# Substitutions in a nanobody against a carboxymuconolactone decarboxylase-like protein

Target, a carboxymuconolactone decarboxylase-like domain-containing protein from Pseudomonadota: MTYLNPPDASTLDEVKDELAFVAMAMGFEANSMKIMAHRPGILRGFLGLMAPVIGPDAVLDAGLRQMVAHIASAAAGCRYCQAHTAHGADHAGVSRDKIEALWTYADSPLFSDAERAALHLAQAAGSVPNQTEASHFEAVKAHFSEPEIVEIVAVISAFGFLNRWNDTFATSLEDSPLAFAEASLSSAGWTAGKHG

Starting nanobody, numbered sequentially along the chain: QVQLQESGGGLVQAGGSLRLSCAASGSTSGIWFMGWYRQAPGKQRELVAHSSYNGITNYADSVKGRFTISRDNAKNTVYLQMNSLKPEDTAVYYCNAIRYTPRGRLEHYWGQGTQVTVSS

A model of the two together, with the target as the first chain:
């Protein structure tokens, strides 16, 4: 049960275009954004950052971006964001087999060396305390351009914000990402926890 | 700034199929959504379907299960496959593109519309 109620209808109406944008982009109304809507300026600022990170002009492969976000979120312990990013990876065309194998990325033949390097960085960066080292950057520099590396870290950082946000509020999982996570992640030990 | 070119409309008998296409040209960066609205005589324009650039789709309840939207990002083109057409599907179908600007604003762009007529 989310620990804070969303704002009243008049406040939600002030940001209806922003909330509609999120709903169209995700395929459902995001509970995290409804809470943020208590402060329209914070919602708008967050979307202004998030849109270029995950939008159509981003240079990083969309499937990899979602897998990076997933591993960073799992390293941070955010079950809400794990569900959302697995769901997002599926929509970006990542195969079900790859999604189910994400936490064995280091040893699975389903992942390229480039993908392993990005996911290893994501795991280290999402860990508390942070575990990044120069060797993580040596690995990603072998496969990615500087703009792509910036986007990898930007995705990790934006989801770091969301990990802390959703875990603090115990944001309730929406039906669609919940159903997807139950079907695709439960065999690897995922549960909704307090986001259920 | 964004120009939308529609094709594929026409006359079809009930139960039949049509495929609409819409290509975007011009300043196409920042286009998050492409899709279709329709307007029947005497009615308000209504959403039919949208596709996000990353493949998330939304459908009006009245067309769900009968219509399929798809998107080819390389060609900046969206398609609407319309199956099991009914007379109530008769309308002008408008291609729509939605940009999210760096300043956090949604901008809508519209095609000129293509007539779909479903006879009984």

All structures and binding effects here are presumably sensible estimates from structure prediction, not measurements.

## 1. Phe33 to Tyr, Tyr53 to Phe

Together, these nanobody substitutions reduced predicted binding. In CDR1, Phe33 had rested against target Phe21, Met24 and Ala25, whereas the more polar Tyr kept only Met24. In CDR2, Phe53 still lay against target Gly55 and Pro56 but lost the hydrogen bonds to Arg65 and the Ile54 backbone. The starting design remained the running best.

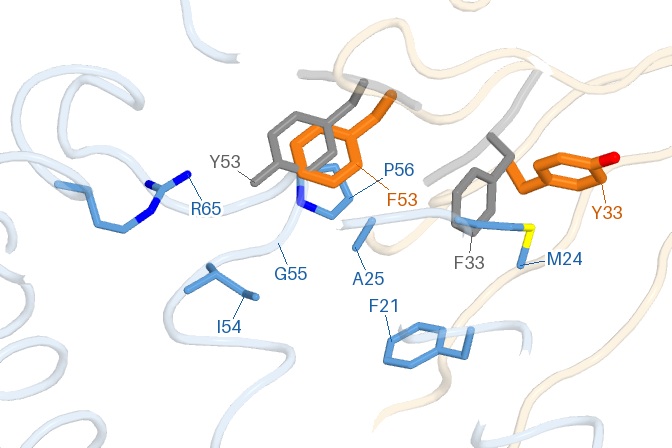
Phe33 to Tyr and Tyr53 to Phe near target Phe21, Met24 and Pro56, with old side chains gray, new ones orange and target residues blue. In every panel, a dashed line is a polar contact in that particular model; the text goes by what most predictions agree on, which may be fewer bonds.

## 2. Ile31 to Val, Tyr53 to Arg

Predicted binding fell sharply, and the mutant could not be placed reliably on the target. Nanobody Ile31 had only grazed target Pro56. Arg53 may have brought an unwelcome positive charge near target Arg65, though the substitutions were not separated.

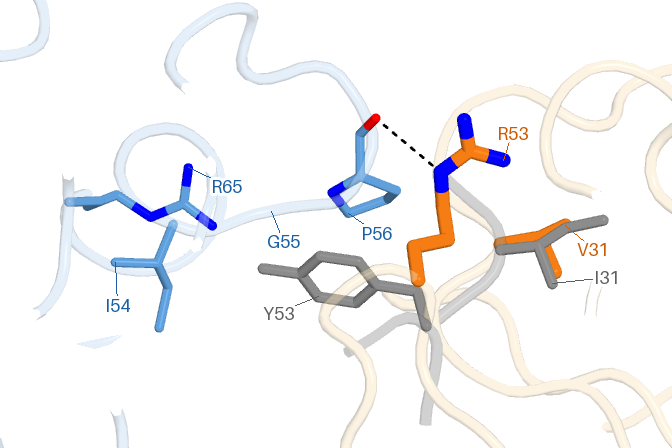
Tyr53 to Arg and Ile31 to Val near target Gly55, Pro56 and Arg65.

## 3. Tyr53 to Phe

Alone, this substitution left predicted binding essentially unchanged and was not kept. The ring stayed against target Gly55 and Pro56, while its hydrogen bonds disappeared, as did nanobody Ile56's contact with target His91. The hydroxyl thus seemed dispensable, pointing to Tyr33 as the likelier problem in the first mutant.

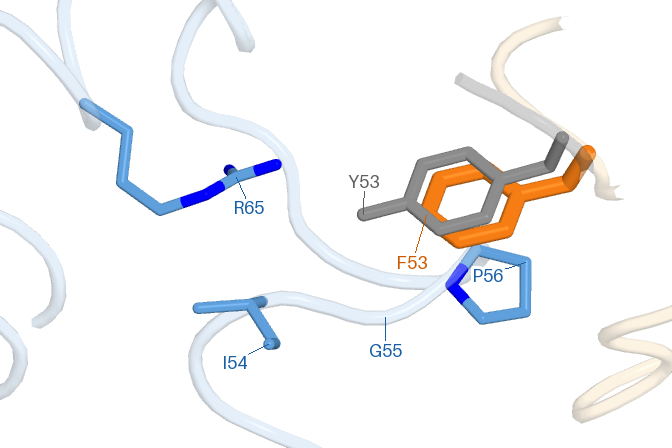
Tyr53 to Phe beside target Ile54, Gly55, Pro56 and Arg65.

## 4. Gly30 to Gln, Trp32 to Phe, Asn54 to Arg, Tyr100 to Gly

This combination greatly reduced predicted binding and left the binding orientation uncertain. Nanobody Trp32 had spanned target Phe21, Ala25, Ala51 and Ile54 through Pro56, while Tyr100 in CDR3 had covered Phe21, Leu47 and Ala51. Shrinking both plausibly removed too much hydrophobic contact. Changes at Gly30, backbone-bonded to target Asp57, and Asn54, brushing target His91, may also have contributed.

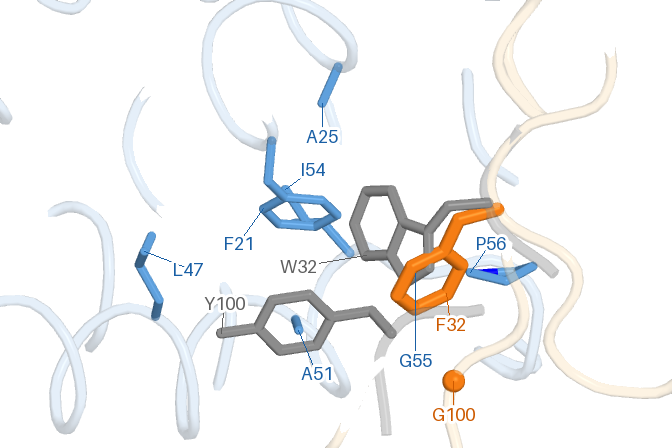
Trp32 to Phe and Tyr100 to Gly, overlaid on the earlier design's pose, near target Phe21, Leu47 and Ala51.

## 5. Arg105 to Thr

Predicted binding stayed about level. Neither side chain at this CDR3 position engaged the target consistently, although neighboring Leu106 lost contact with target Asp17. The nanobody kept Arg105.

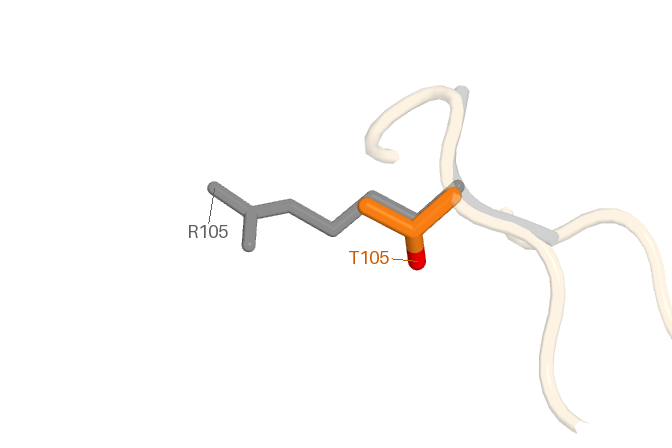
Arg105 to Thr, with no target residue close enough to draw.

## 6. Ser29 to Phe, Ser52 to Ile, Tyr53 to Asp, Asn54 to His

Predicted binding was reduced. Nanobody Phe29 settled against target Asp57, Ile52 grazed Ala25, and His54 brushed His91 and Ala92. Nanobody Leu106 also gained a backbone hydrogen bond with target Asp17. However, Asp53 held none of the tyrosine's contacts, and losing that ring may have outweighed the additions.

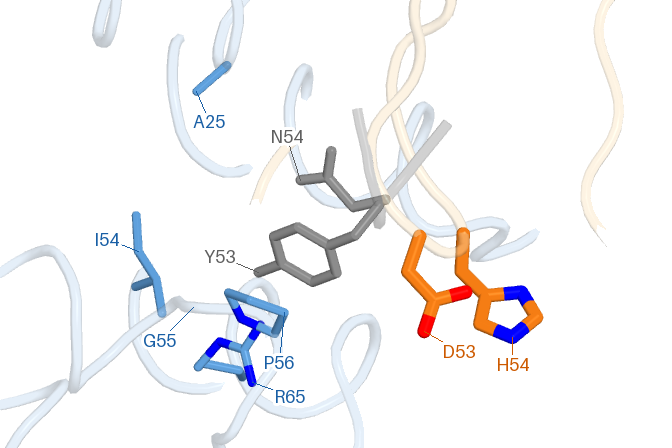
Tyr53 to Asp and Asn54 to His near target Ala25, Pro56 and Arg65.

## 7. Ser29 to Tyr

The mutant showed no clear change in predicted binding and was set aside. Tyr29 in CDR1 leaned on target Asp57, which Ser had only skimmed, but a ring against this charged residue apparently added little.

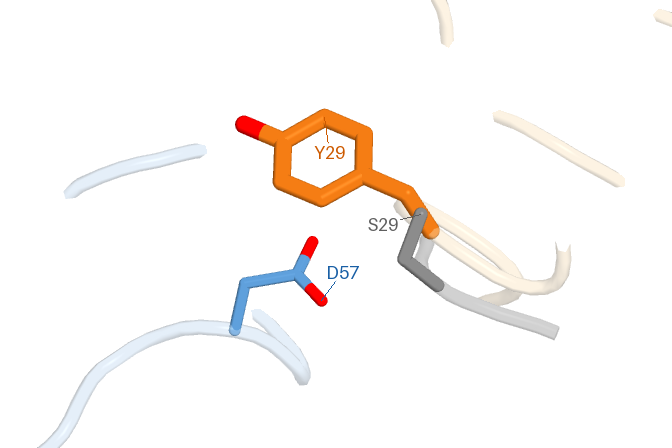
Ser29 to Tyr beside target Asp57.

## 8. Leu106 to Ala

This substitution reduced predicted binding. Leu106 in CDR3 had reached target Asp17 and Phe21, while Ala scarcely met Phe21, probably leaving the ring less covered. Nanobody Tyr53 also lost its hydrogen bond to target Arg65.

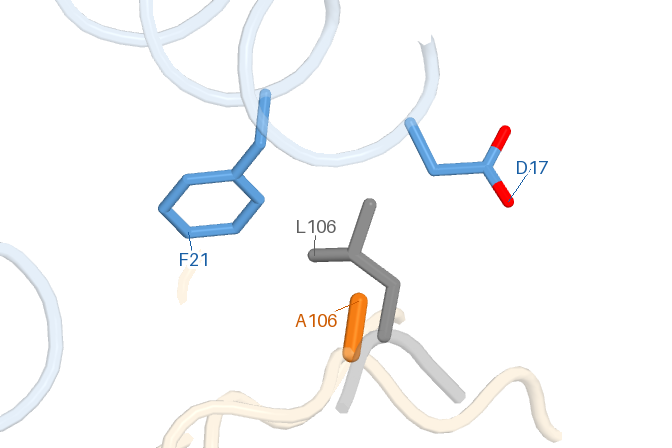
Leu106 to Ala near target Asp17 and Phe21.

## 9. Ile56 to Val

Predicted binding improved, making this mutant the running best. Val56 in CDR2 retained the contacts with target Met26 and His91 and added Ala25. Being one carbon smaller, it may have let the loop sit closer.

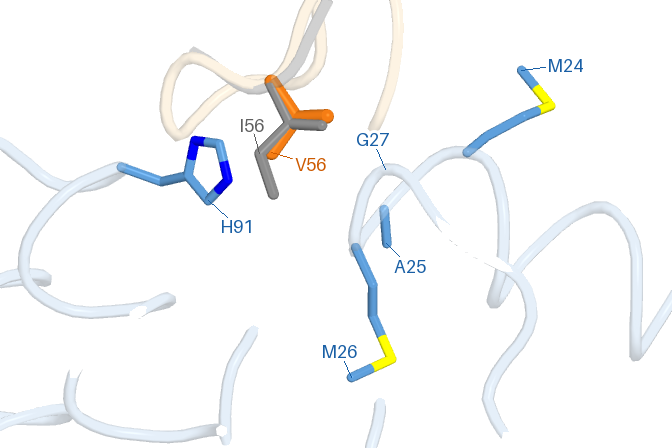
Ile56 to Val among target Ala25, Met26 and His91.

## 10. Leu106 to Ala

With Val56 in place, this substitution again reduced predicted binding. Firm contact with target Phe21 dwindled to a graze, and nanobody Arg105 lost a salt bridge to target Glu18 present in the running best. The repeat suggested that position 106 needed leucine's reach.

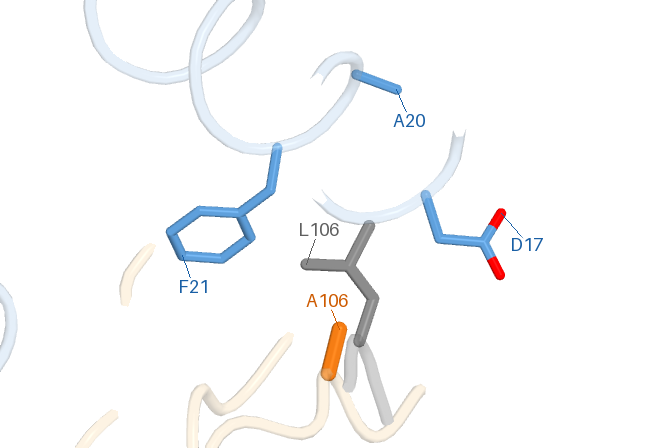
Leu106 to Ala near target Asp17, Ala20 and Phe21.

## 11. Ile98 to Leu, Gly104 to Pro

These CDR3 substitutions caused a large reduction in predicted binding. Leu98 met target Met24 more fully than Ile had, but Pro104 lost glycine's light contacts with target Asp17 and Glu18. Nanobody Val56 also withdrew from target Ala25 and Met26. Rigid proline may have distorted the loop, although neither substitution was tested alone.

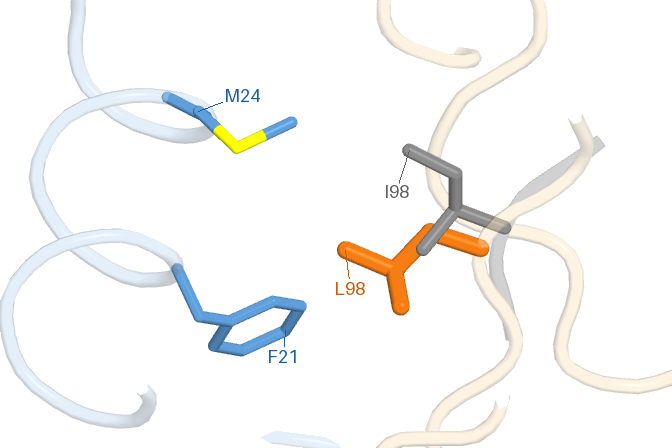
Ile98 to Leu near target Phe21 and Met24.

## 12. Phe33 to Trp

Predicted binding declined. Nanobody Trp33 kept target Phe21, Met24 and Ala25 and added a hydrogen bond to the Met24 backbone. Yet nanobody His50 lost target Met24, and Val56 lost Ala25 and Met26, suggesting that the larger ring pushed neighboring contacts apart.

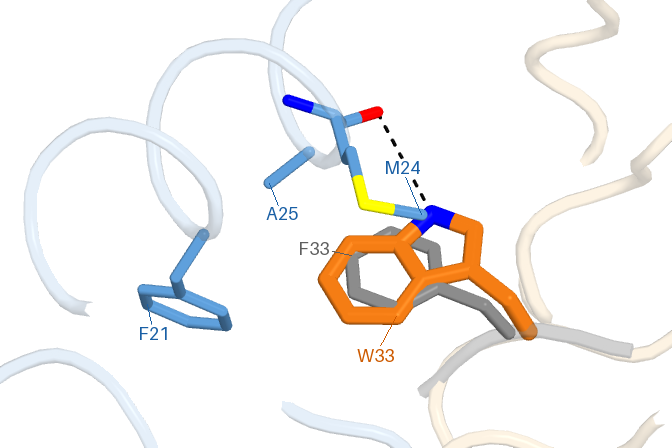
Phe33 to Trp against target Phe21, Met24 and Ala25.

## 13. Phe33 to Ile, Tyr53 to Phe

The pair improved predicted binding and became the running best. Nanobody Ile33 covered target Phe21, Met24 and Ala25 with less bulk, while Phe53 stayed on Gly55 and Pro56 without tyrosine's hydrogen bonds. Nanobody Asn54 and Tyr100 gained hydrogen bonds to the backbones of target Ala25 and Gly48, respectively, though Arg105's salt bridge was lost. Since Phe53 alone had been neutral earlier, a closer fit around Ile33 was a plausible but unisolated cause.

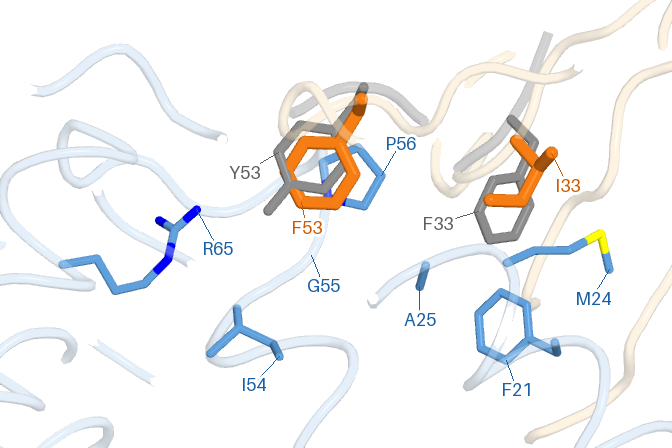
Phe33 to Ile and Tyr53 to Phe near target Phe21, Met24, Ala25 and Pro56.

## 14. Gly30 to Phe, Trp32 to Met

Predicted binding was about the same, so neither substitution was kept. Nanobody Phe30 preserved the backbone bond to target Asp57 and reached Ala51 and Pro52. Met32 gave up target Ala25 and Ile54, which nanobody Ser52 and Phe53 respectively picked up, while Tyr100 lost Ala51 and its hydrogen bond to Gly48. Gains and losses apparently balanced.

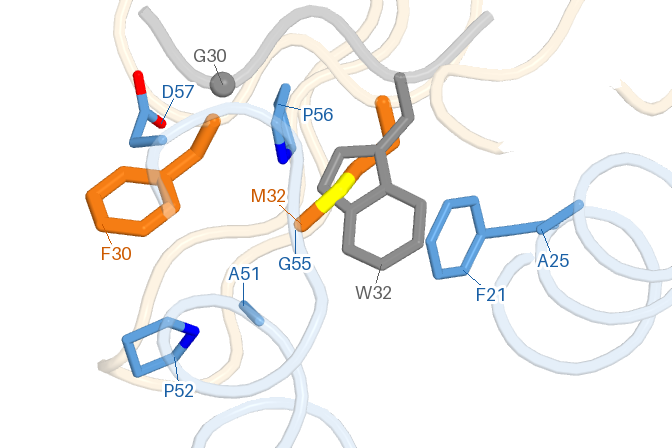
Gly30 to Phe and Trp32 to Met near target Phe21, Ala51, Pro52 and Asp57.

## 15. Tyr100 to Leu

This substitution left predicted binding roughly unchanged and was not adopted here. Nanobody Leu100 retained target Phe21 and Ala51 but lost Leu47 and Gly48, including the hydrogen bond. Elsewhere, nanobody Ile98 gained target Phe21 and Trp32 lost Ala51. An aliphatic side chain seemed sufficient at position 100.

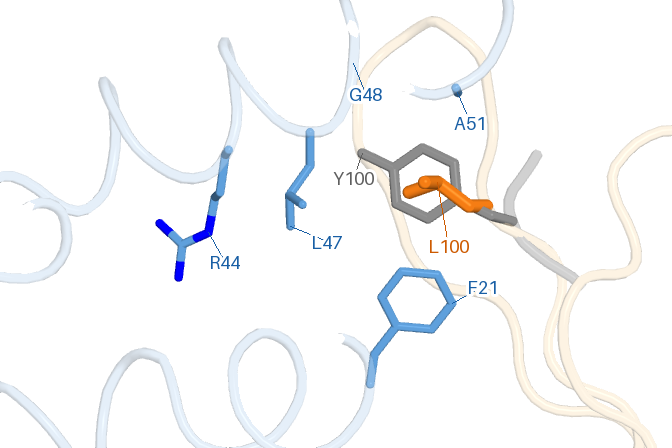
Tyr100 to Leu near target Phe21, Leu47, Gly48 and Ala51.

## 16. Gly30 to Asn, Leu106 to Thr

The mutant had reduced predicted binding. Nanobody Asn30 kept the backbone bond to target Asp57, but Thr106 held only Phe21, where Leu had also reached Asp17 and Glu18. Nanobody Tyr100 lost target Gly48 too. Shortening position 106 was the likelier cause, given the alanine mutants.

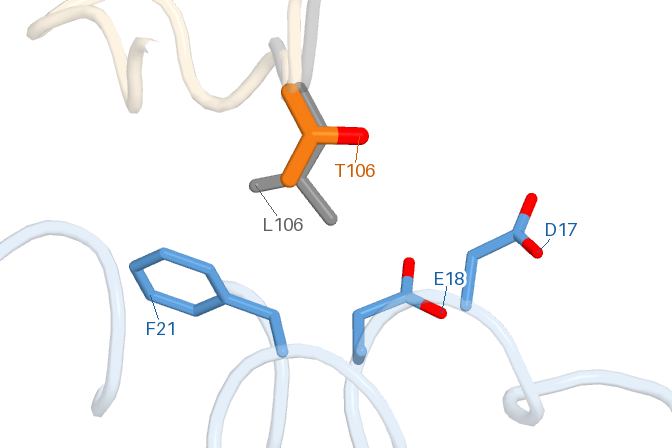
Leu106 to Thr near target Asp17, Glu18 and Phe21.

## 17. Asn58 to Gly, Tyr100 to Leu, Arg105 to Ile, His108 to Tyr

Predicted binding improved, and all these substitutions were kept. Nanobody Leu100 covered target Phe21, Leu47 and Ala51 without tyrosine's bond to Gly48, Tyr108 newly brushed Asp17, and Ile98 lost Met24. Positions 58 and 105 had no consistent target contact in either the running best or the mutant. Leu100 alone had been neutral, and the contacts did not explain the gain.

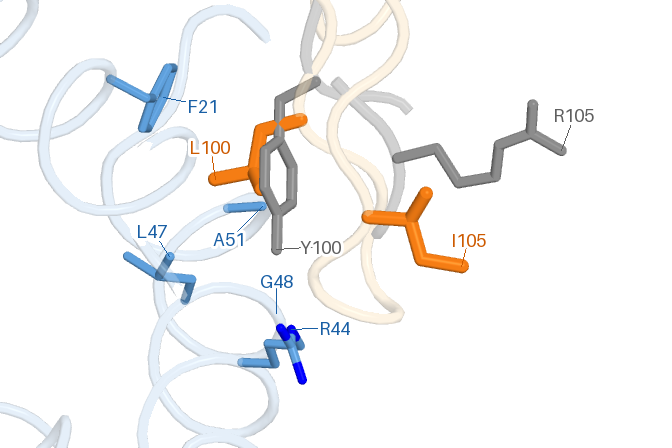
Tyr100 to Leu and Arg105 to Ile, with target Phe21, Leu47 and Ala51 among the residues drawn.

## What this target wants from a binder

That mutant was the overall best, with a confidently modelled interface and greatly improved predicted binding over the start. It carried Ile33, Phe53, Val56, Gly58, Leu100, Ile105 and Tyr108.

Final nanobody: QVQLQESGGGLVQAGGSLRLSCAASGSTSGIWIMGWYRQAPGKQRELVAHSSFNGVTGYADSVKGRFTISRDNAKNTVYLQMNSLKPEDTAVYYCNAIRLTPRGILEYYWGQGTQVTVSS

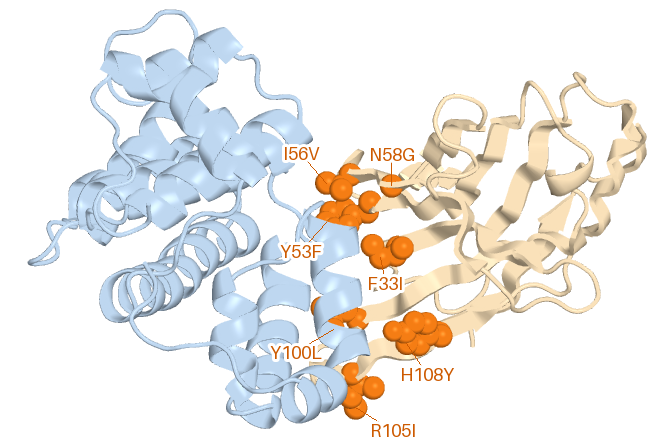
The final complex, with the target pale blue, the nanobody pale orange and side chains differing from the start as orange spheres.

The predictions favored hydrophobic coverage of target Phe21, Met24 and Ala25 and the nearby Leu47 to Pro56 surface. Nanobody Trp32, Ile33, Ile98, Leu100 and Leu106 surrounded target Phe21, with His50 against Met24. They favored compact aliphatic residues at nanobody positions 33 and 56, leucine's length at 106, Leu or Tyr at 100, and an aromatic ring at 53 against target Gly55 and Pro56. Hydrogen bonds from nanobody Gly30's backbone to target Asp57 and from Asn54 to the target Ala25 backbone completed the interface, while those from tyrosines 53 and 100 appeared expendable.

The predictions disfavored Trp and probably Tyr at nanobody position 33, and short side chains at 106. Charged residues at 53, Gly at 100 and Pro at 104 also merited caution, although each appeared only alongside other substitutions.